The target is an ATP-binding protein from Actinomycetes, possibly a single domain of it. Its sequence: MEIRIGITNTGRELSFETDEAAADVKKSVASALDSGATHVTFTDNKGNAFIVPTTGLAYVEIGTEESRRVGFVA

The binder is an antibody Fv whose heavy chain (HC) and light chain (LC) are each numbered sequentially. The starting design: VH: EVQLVESGGGLVQPGGSLKLSCAASGFTFSSDTINWVRQAPGKGLEWVARIYSSILYYDTYYADSVKDRFTISRDDSKNTAYLQMNNLKTEDTAVYYCARLFPQKKKKKEYWGQGTLVTVSS VL: QTVVTQEPSLTVSPGGTVTLTCGSSTGAVTGGNHPNWVQQKPGQAPRGLIGSTNSRLSGTPARFSGSLLGGKAALTLSGVQPEDEAEYYCLLAHGTYIVFGGGTKLTVL

Structure prediction before any mutation:
């Protein structure tokens, strides 16, 4: 599953593959926001860690097959 | 100065609809999660709905008591959140607050609006 | 359905110490539930006191402290003042959902 992270004020995007379920990634991000955390950590399927300041997050896109086509299904 | 100002409350008949607004100022609205919380006369606080910012792609969650009848939304260009209430019931009568319940660590501020009264009565 | 439980009412003398508790029907309350405490006085909007279990929000007097105690969230007031007479709500996150407790009416006599 592809994760894409938009970074504020730069137009930069981080992307990587993860073996985590989409719901678990969403819960992890939500929990960090709900705790007032200063950073969110993501792990890819190779064990690399991506540590992103919460003030630097513009979006966290949790990819699916439909996301690759247009990013939504009507 | 941080402010949340609710509006759009009023008297409505059962089965009717009403749309509440929450106008925000004095903070970066586009990066914050917004909640609606209600309080029936003489009762405690009840969480109603939340909408995340663009960080979680504006994902929404609802209390079971309002699911499928209420829709939370936001317009970041207007610094405003909304609560569309459909098929209203008498048990929906309450003061409705918008709130930031989980402030950023640096600010350590939780913000509540003043509330807007919704009365659902025949 | 998750129920968050608080003492319905408590009484404390001025200068005394009181602890309010916040339990969940789903089991022990942990930091992962992000316990928050809110004060409400008659005719007023709620005001946040404590976030993230034990973090005092801006403007919260030092006599208010939050903790986890015996599988519950706890709000302790030490050196209670007459102006602390209010209703106190806890709220817990269960994943992305939020549940408020029933509230504790604190009387200062």
């Amino acid at each position: 599953m592809e994760i894409r992270i938009g970074i504020t004020n730069t137009g930069r995007e981080l992307s990587f593959e993860t073996d985590e379920a989409a719901a678990d990634v969403k819960k992890s991000v939500a929990s960090a926001l709900d705790s007032g955390a200063t950073h969110v950590t993501f792990t890819d399927n190779k064990g690399n860690a991506f540590i992103v300041p919460t003030t630097g997050l513009a979006y966290v896109e949790i990819g699916t097959e439909e996301s690759r086509r247009v990013g939504f299904v009507a | 100065e941080v402010q949340l100002v609710e509006s759009g409350g009023g008297l409505v008949q059962p089965g009717g609809s009403l749309k509440l607004s929450c106008a925000a100022s004095g903070f970066t609205f586009s990066s914050d999660t917004i909640n609606w919380v209600r309080q029936a006369p003489g009762k405690g606080l009840e969480w109603v709905a939340r909408i995340y910012s663009s960080i979680l792609y504006y994902d929404t969650y609802y209390a079971d008591s309002v699911k499928d009848r209420f829709t939370i939304s936001r317009d970041d260009s207007k610094n405003t959140a909304y609560l569309q209430m459909n098929n209203l019931k008498t048990e929906d009568t309450a003061v409705y607050y918008c709130a930031r319940l989980f402030p950023q660590k640096k600010k350590k501020k939780e913000y509540w609006g003043q509330g807007t009264l919704v009365t659902v009565s025949s | 359905q998750t129920v968050v439980t608080q003492e319905p009412s408590l009484t404390v003398s001025p200068g005394g110490t009181v602890t309010l508790t916040c339990g969940s029907s789903t089991g022990a309350v942990t930091g992962g539930n992000h316990p928050n405490w809110v004060q409400q006085k008659p005719g007023q909007a709620p005001r946040g006191l404590i976030g993230s279990t034990n973090s005092r929000l801006s403007g919260t007097p030092a006599r208010f402290s939050g903790s986890l105690l015996g599988g519950k969230a706890a709000l302790t007031l030490s050196g209670v003042q007459p102006e602390d007479e209010a209703e106190y709500y806890c709220l817990l996150a269960h994943g992305t959902y939020i549940v408020f407790g029933g509230g504790t009416k604190l009387t200062v006599l």

The site spans a target helix (K26 to S35), the following loop (G36 to T38), and L57 with the strand beyond it (A58 to E61). Binder residues carry an HC or LC label. All structures and binding effects here are computed, not measured. Each trial mutates the incumbent, the best design so far.

## Trial 1: Along CDR-H2

What do you expect from HC R50P, Y52K and I55T together?

Prediction: The combination is severely damaging, and no reliable pose emerges. In the incumbent, HC R50 forms a salt bridge with target D34, HC Y52 rests on A30 and L33, and HC I55 lies against L33 and L57. Losing that charge and making both packing residues more polar could each contribute.

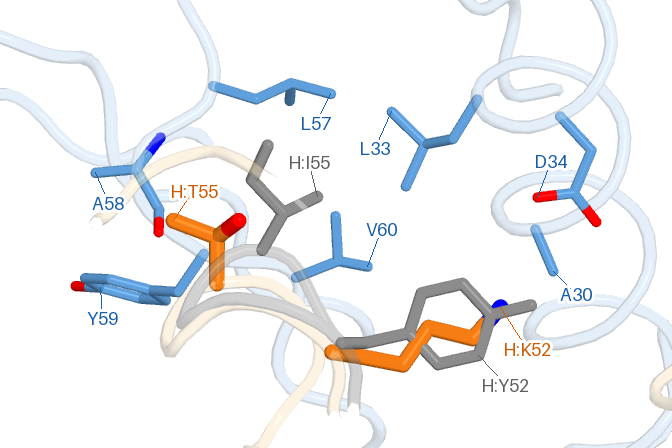
HC I55T and Y52K overlaid on the incumbent's pose near target A30, L33 and L57, with old side chains gray, new ones orange and target residues blue. Throughout, dashed lines are the polar contacts of just the one model drawn; some don't hold up in repeat predictions, and the text doesn't count them.

## Trial 2: Rings in and out

How do HC Y52M, S54Y and F102H fare?

Prediction: The variant binds much more weakly, with its placement uncertain. Besides HC Y52, it replaces HC S54, which hydrogen-bonds to the target A58 backbone, and HC F102, which leans on D34 from CDR-H3. No single mutation can take the blame.

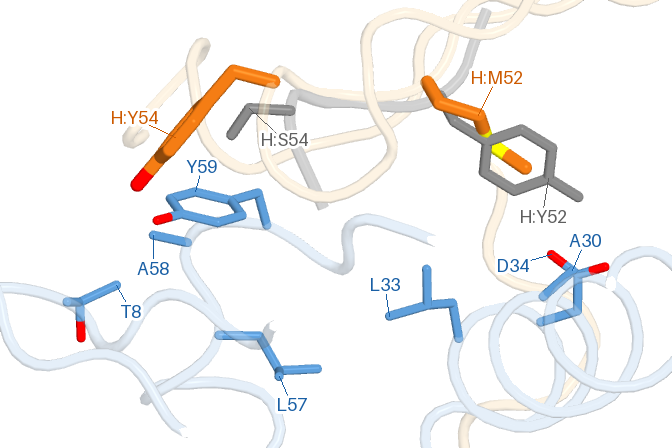
HC Y52M and S54Y superimposed on the incumbent's pose beside target A30, L33 and A58.

## Trial 3: Isoleucine to tyrosine

What does HC I55Y do alone?

Prediction: The effect is strongly negative. HC I55 sets its side chain against target L33 and L57 while its backbone hydrogen-bonds to those of A58 and V60. Tyrosine yields no dependable pose, but its bulk plausibly prevents this close pairing.

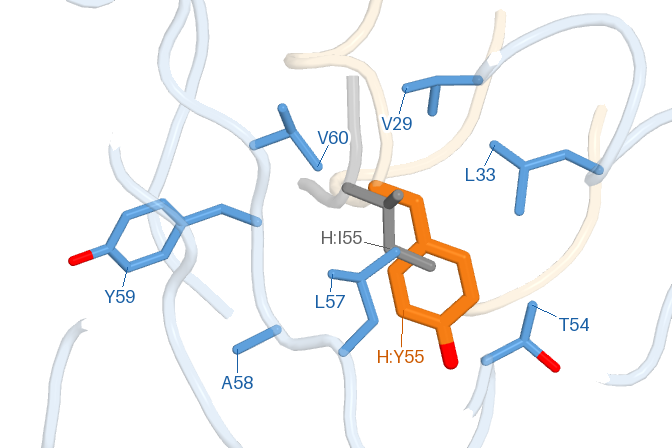
HC I55Y among target L33, L57, A58 and V60.

## Trial 4: An isomer and two polar residues

What about HC I55L, joined by HC S54K and F102N?

Prediction: Binding is far weaker, and the new contacts are unresolved. Leucine keeps isoleucine's size but branches differently, which may matter against target L33 and L57. The added charge near A58 or the missing ring over D34 could matter too.

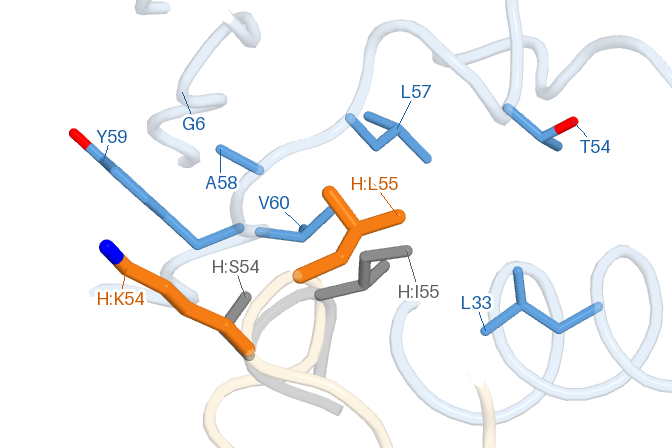
HC I55L and S54K laid onto the incumbent's pose near target L33, L57 and A58.

## Trial 5: Serine to isoleucine

Which way does HC S54I move the design?

Prediction: It is tolerated, ranking about level with the incumbent, which stays. Serine's hydrogen bond to target A58 gives way to light contact with A58 and Y59. HC Y57 gains packing against V60, while backbone bonds from HC I55 to A58 and HC K105 to G36 disappear. Gains and losses may cancel.

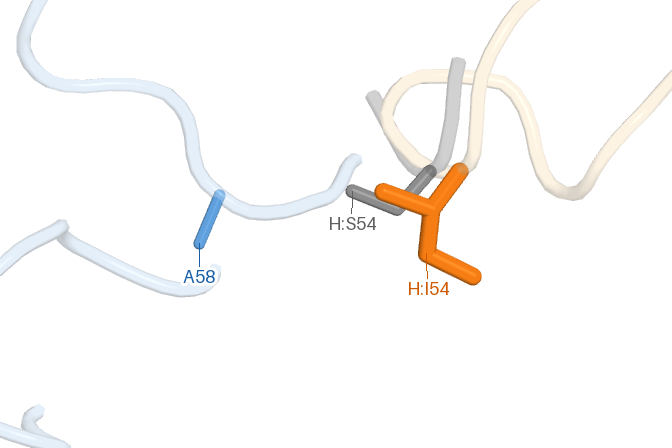
HC S54I beside target A58.

## Trial 6: Charge and size in CDR-H2

What follows from HC Y52R, I55V and D59N?

Prediction: The set is highly damaging and leaves no trustworthy pose. HC D59 ordinarily forms a salt bridge with target K26, which neutral asparagine cannot reproduce. Arginine also brings charge to a position facing nonpolar A30 and L33, and valine offers less packing surface.

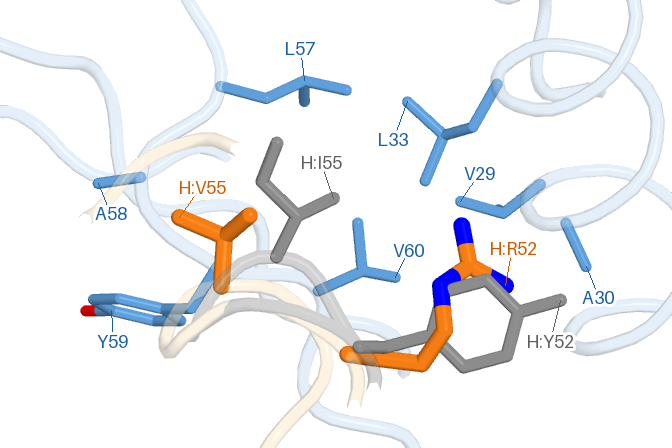
HC I55V and Y52R overlaid on the incumbent's pose near target A30, L33 and L57.

## Trial 7: Moving lysines

Where would you rank HC D59K, F102K and K105T together?

Prediction: The variant binds far more weakly. Its geometry is uncertain, but lysine at HC 59 would probably repel target K26, and lysine at HC 102 removes the ring covering D34. HC K105 bonds to G36 through its backbone, which threonine could in principle preserve.

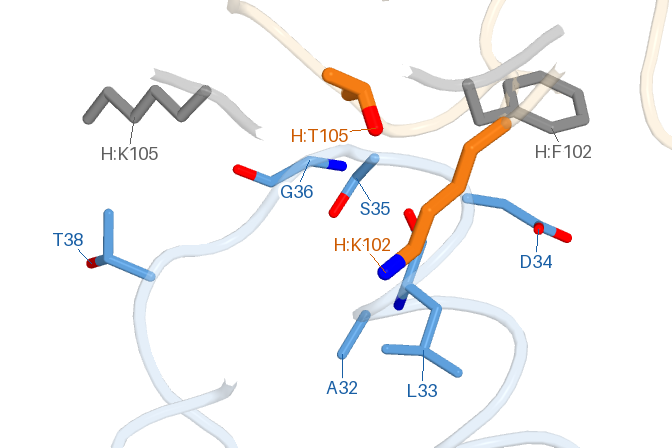
HC F102K and K105T placed on the incumbent's pose beside target D34, G36 and T38.

## Trial 8: CDR-H2 and CDR-L3

How does the design respond to HC S54D and L56Y with LC T96S?

Prediction: The effect is sharply negative, with no settled binding mode. HC L56 nestles against target V29, A30 and L33, where tyrosine may be too large. Aspartate at HC 54 cannot donate a hydrogen bond as serine can, while LC T96 has only a glancing contact with A30 to lose.

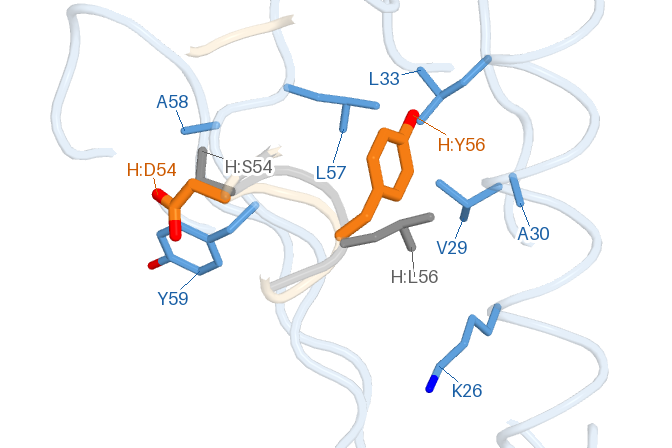
HC L56Y and S54D superimposed on the incumbent's pose near target V29, A30, L33 and A58.

## Trial 9: Moving an aspartate

What happens with HC I55L and D59N plus LC G95D?

Prediction: Binding is much weaker, and the complex cannot be placed reliably. LC G95 grazes target D34, so aspartate there could bring like charges together. The HC mutations may also disturb the packing on L33 and the pairing with K26.

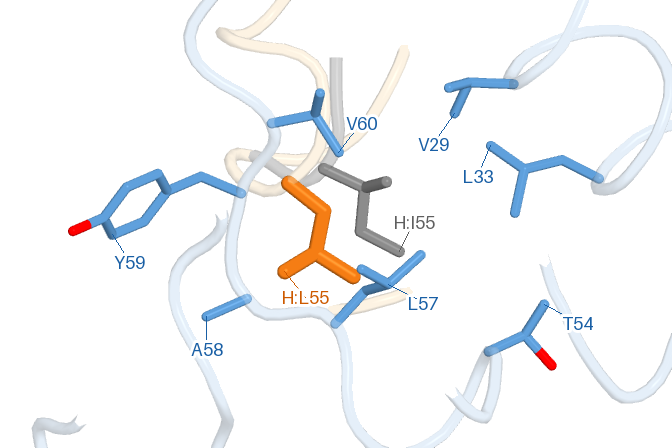
HC I55L overlaid on the incumbent's pose near target L33, L57 and V60.

## Trial 10: Nonpolar shapes

HC Y52L, I55P and L56F all supply nonpolar side chains, so what is their effect?

Prediction: They are severely damaging together, leaving the pose in doubt. All three original residues meet target L33, suggesting that shape matters as well as hydrophobicity. Proline also lacks the backbone NH used in pairing with a strand.

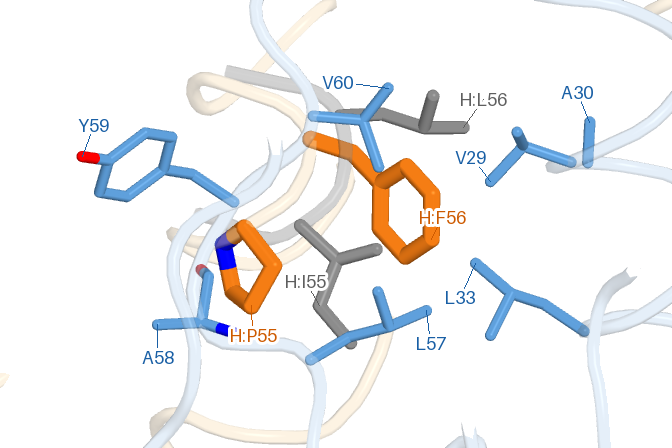
HC I55P and L56F laid onto the incumbent's pose near target V29, L33, A58 and V60.

## Trial 11: Close chemical relatives

How do HC I55V and D59N behave as a pair?

Prediction: The effect is strongly negative, even without trial 6's HC Y52R. No credible pose explains it, but trimming a carbon near target L33 and L57, neutralizing the partner of K26, or both, appears costly.

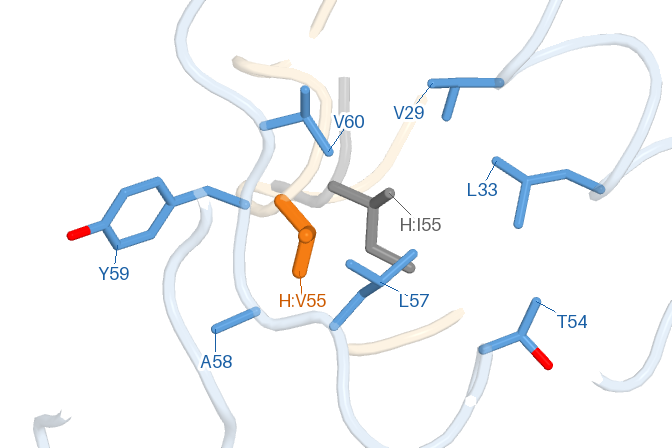
HC I55V placed on the incumbent's pose beside target L33 and L57.

## Trial 12: Arginines and a threonine

What would you expect of HC S54T, L56R and P103R?

Prediction: The variant binds much more weakly, with uncertain contacts. One plausible cause is the charge replacing HC L56 against nonpolar target V29, A30 and L33. HC P103 only brushes G36, and threonine retains a hydroxyl at HC 54, though neither mutation is tested alone.

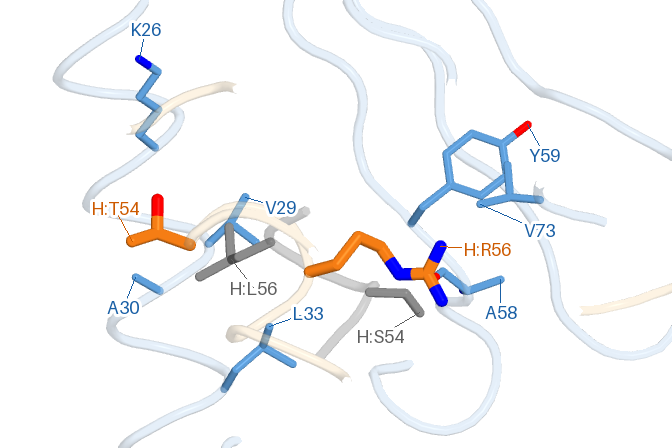
HC L56R and S54T with target V29, A30, L33 and A58.

## Trial 13: A charge on each chain

How do HC I55K and LC H34D compare with the incumbent?

Prediction: They are highly damaging, and no clear pose results. LC H34, in CDR-L1, hydrogen-bonds to target S31 and lies against S31, D34 and S35. Aspartate there might repel D34, while lysine at HC 55 probably suits L33 and L57 poorly.

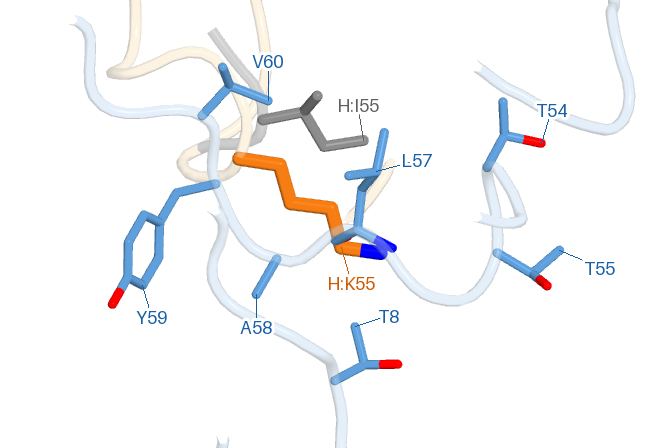
HC I55K overlaid on the incumbent's pose near target L57, A58 and V60.

## Trial 14: Smaller side chains

What comes of HC K106G with LC T96S?

Prediction: The pair is advantageous, and both carry forward in a new incumbent. HC 106 has no steady target contact before or after, and LC 96 still skims A30. Elsewhere, HC Y52 gains a hydrogen bond to D34, and LC H34 loses its bond to the S31 backbone. Contacts at the mutated positions do not explain the gain.

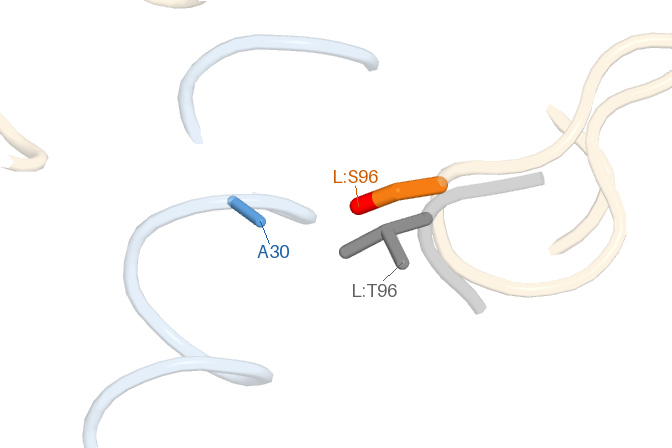
LC T96S beside target A30.

## Trial 15: Serine to leucine

What does HC S54L do in this background?

Prediction: The variant binds more tightly and becomes the incumbent. Leucine trades the hydrogen bond to target A58 for slight contact with A58 and Y59, and HC Q104 loses a hydrogen bond to target T54. These changes leave the improvement unexplained, but together with trial 5 they suggest that serine's bond is dispensable.

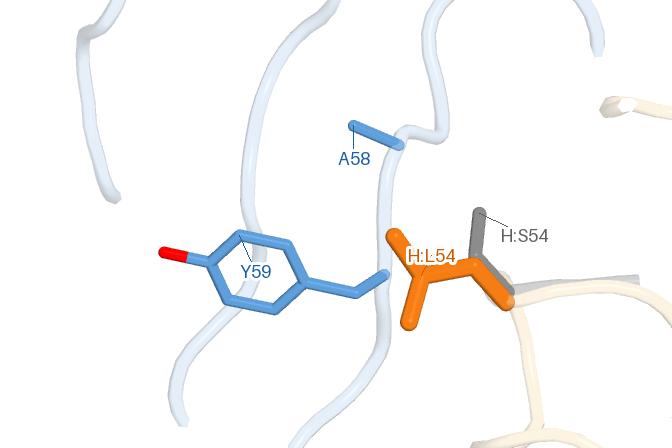
HC S54L beside target A58 and Y59.

## Trial 16: Along CDR-H3

Where do HC P103R, K105S and E110T take the design?

Prediction: The effect is positive, and all three are kept. At HC 105, packing against target T38 becomes a hydrogen bond to the A37 backbone, perhaps because a short hydroxyl side chain suits this loop. HC R103 lightly touches L33 and S35 as well as G36, and HC 110 still has no stable contact. The credit cannot be divided.

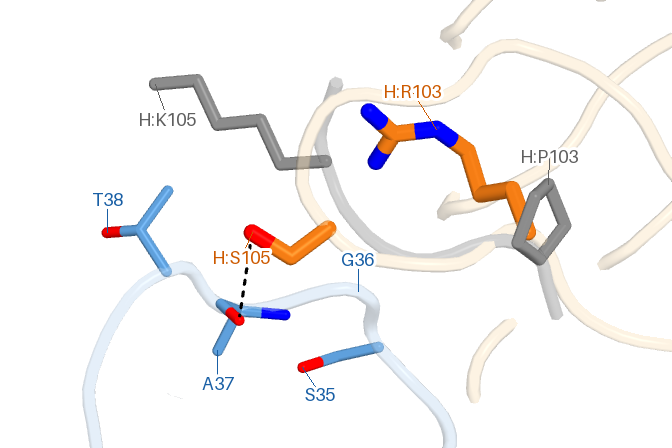
HC K105S and P103R with target S35, G36, A37 and T38.

## What this target wants

The best design carries HC S54L, P103R, K105S, K106G and E110T with LC T96S. It has a confidently modelled interface and is predicted to bind far more tightly than the start. Its sequence: VH: EVQLVESGGGLVQPGGSLKLSCAASGFTFSSDTINWVRQAPGKGLEWVARIYSLILYYDTYYADSVKDRFTISRDDSKNTAYLQMNNLKTEDTAVYYCARLFRQSGKKKTYWGQGTLVTVSS VL: QTVVTQEPSLTVSPGGTVTLTCGSSTGAVTGGNHPNWVQQKPGQAPRGLIGSTNSRLSGTPARFSGSLLGGKAALTLSGVQPEDEAEYYCLLAHGSYIVFGGGTKLTVL

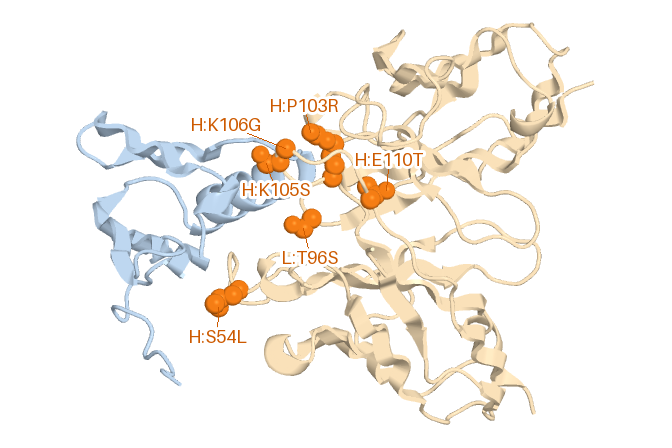
The final complex, with the target pale blue, the binder pale orange and side chains that differ from the start as orange spheres.

The predictions favor a closely fitted hydrophobic core around target L33: tyrosine at HC 52, isoleucine at HC 55 and leucine at HC 56. HC I55 also pairs its backbone with A58 and V60, while HC Y57 lies along Y59 to E61. Complementary charges flank this core, HC R50 meeting D34 and HC D59 meeting K26. The ring of HC F102 covers D34, and LC H34, LC S52 and HC S105 supply hydrogen bonds to S31, S35 and A37, respectively.

The predictions argue against tyrosine at HC 55 and, on evidence from combined mutations only, against reshaping or charging the core or removing its salt bridges. They favor keeping that core intact and varying its edges, with leucine at HC 54 and the CDR-H3 and CDR-L3 mutations in the combinations carried forward.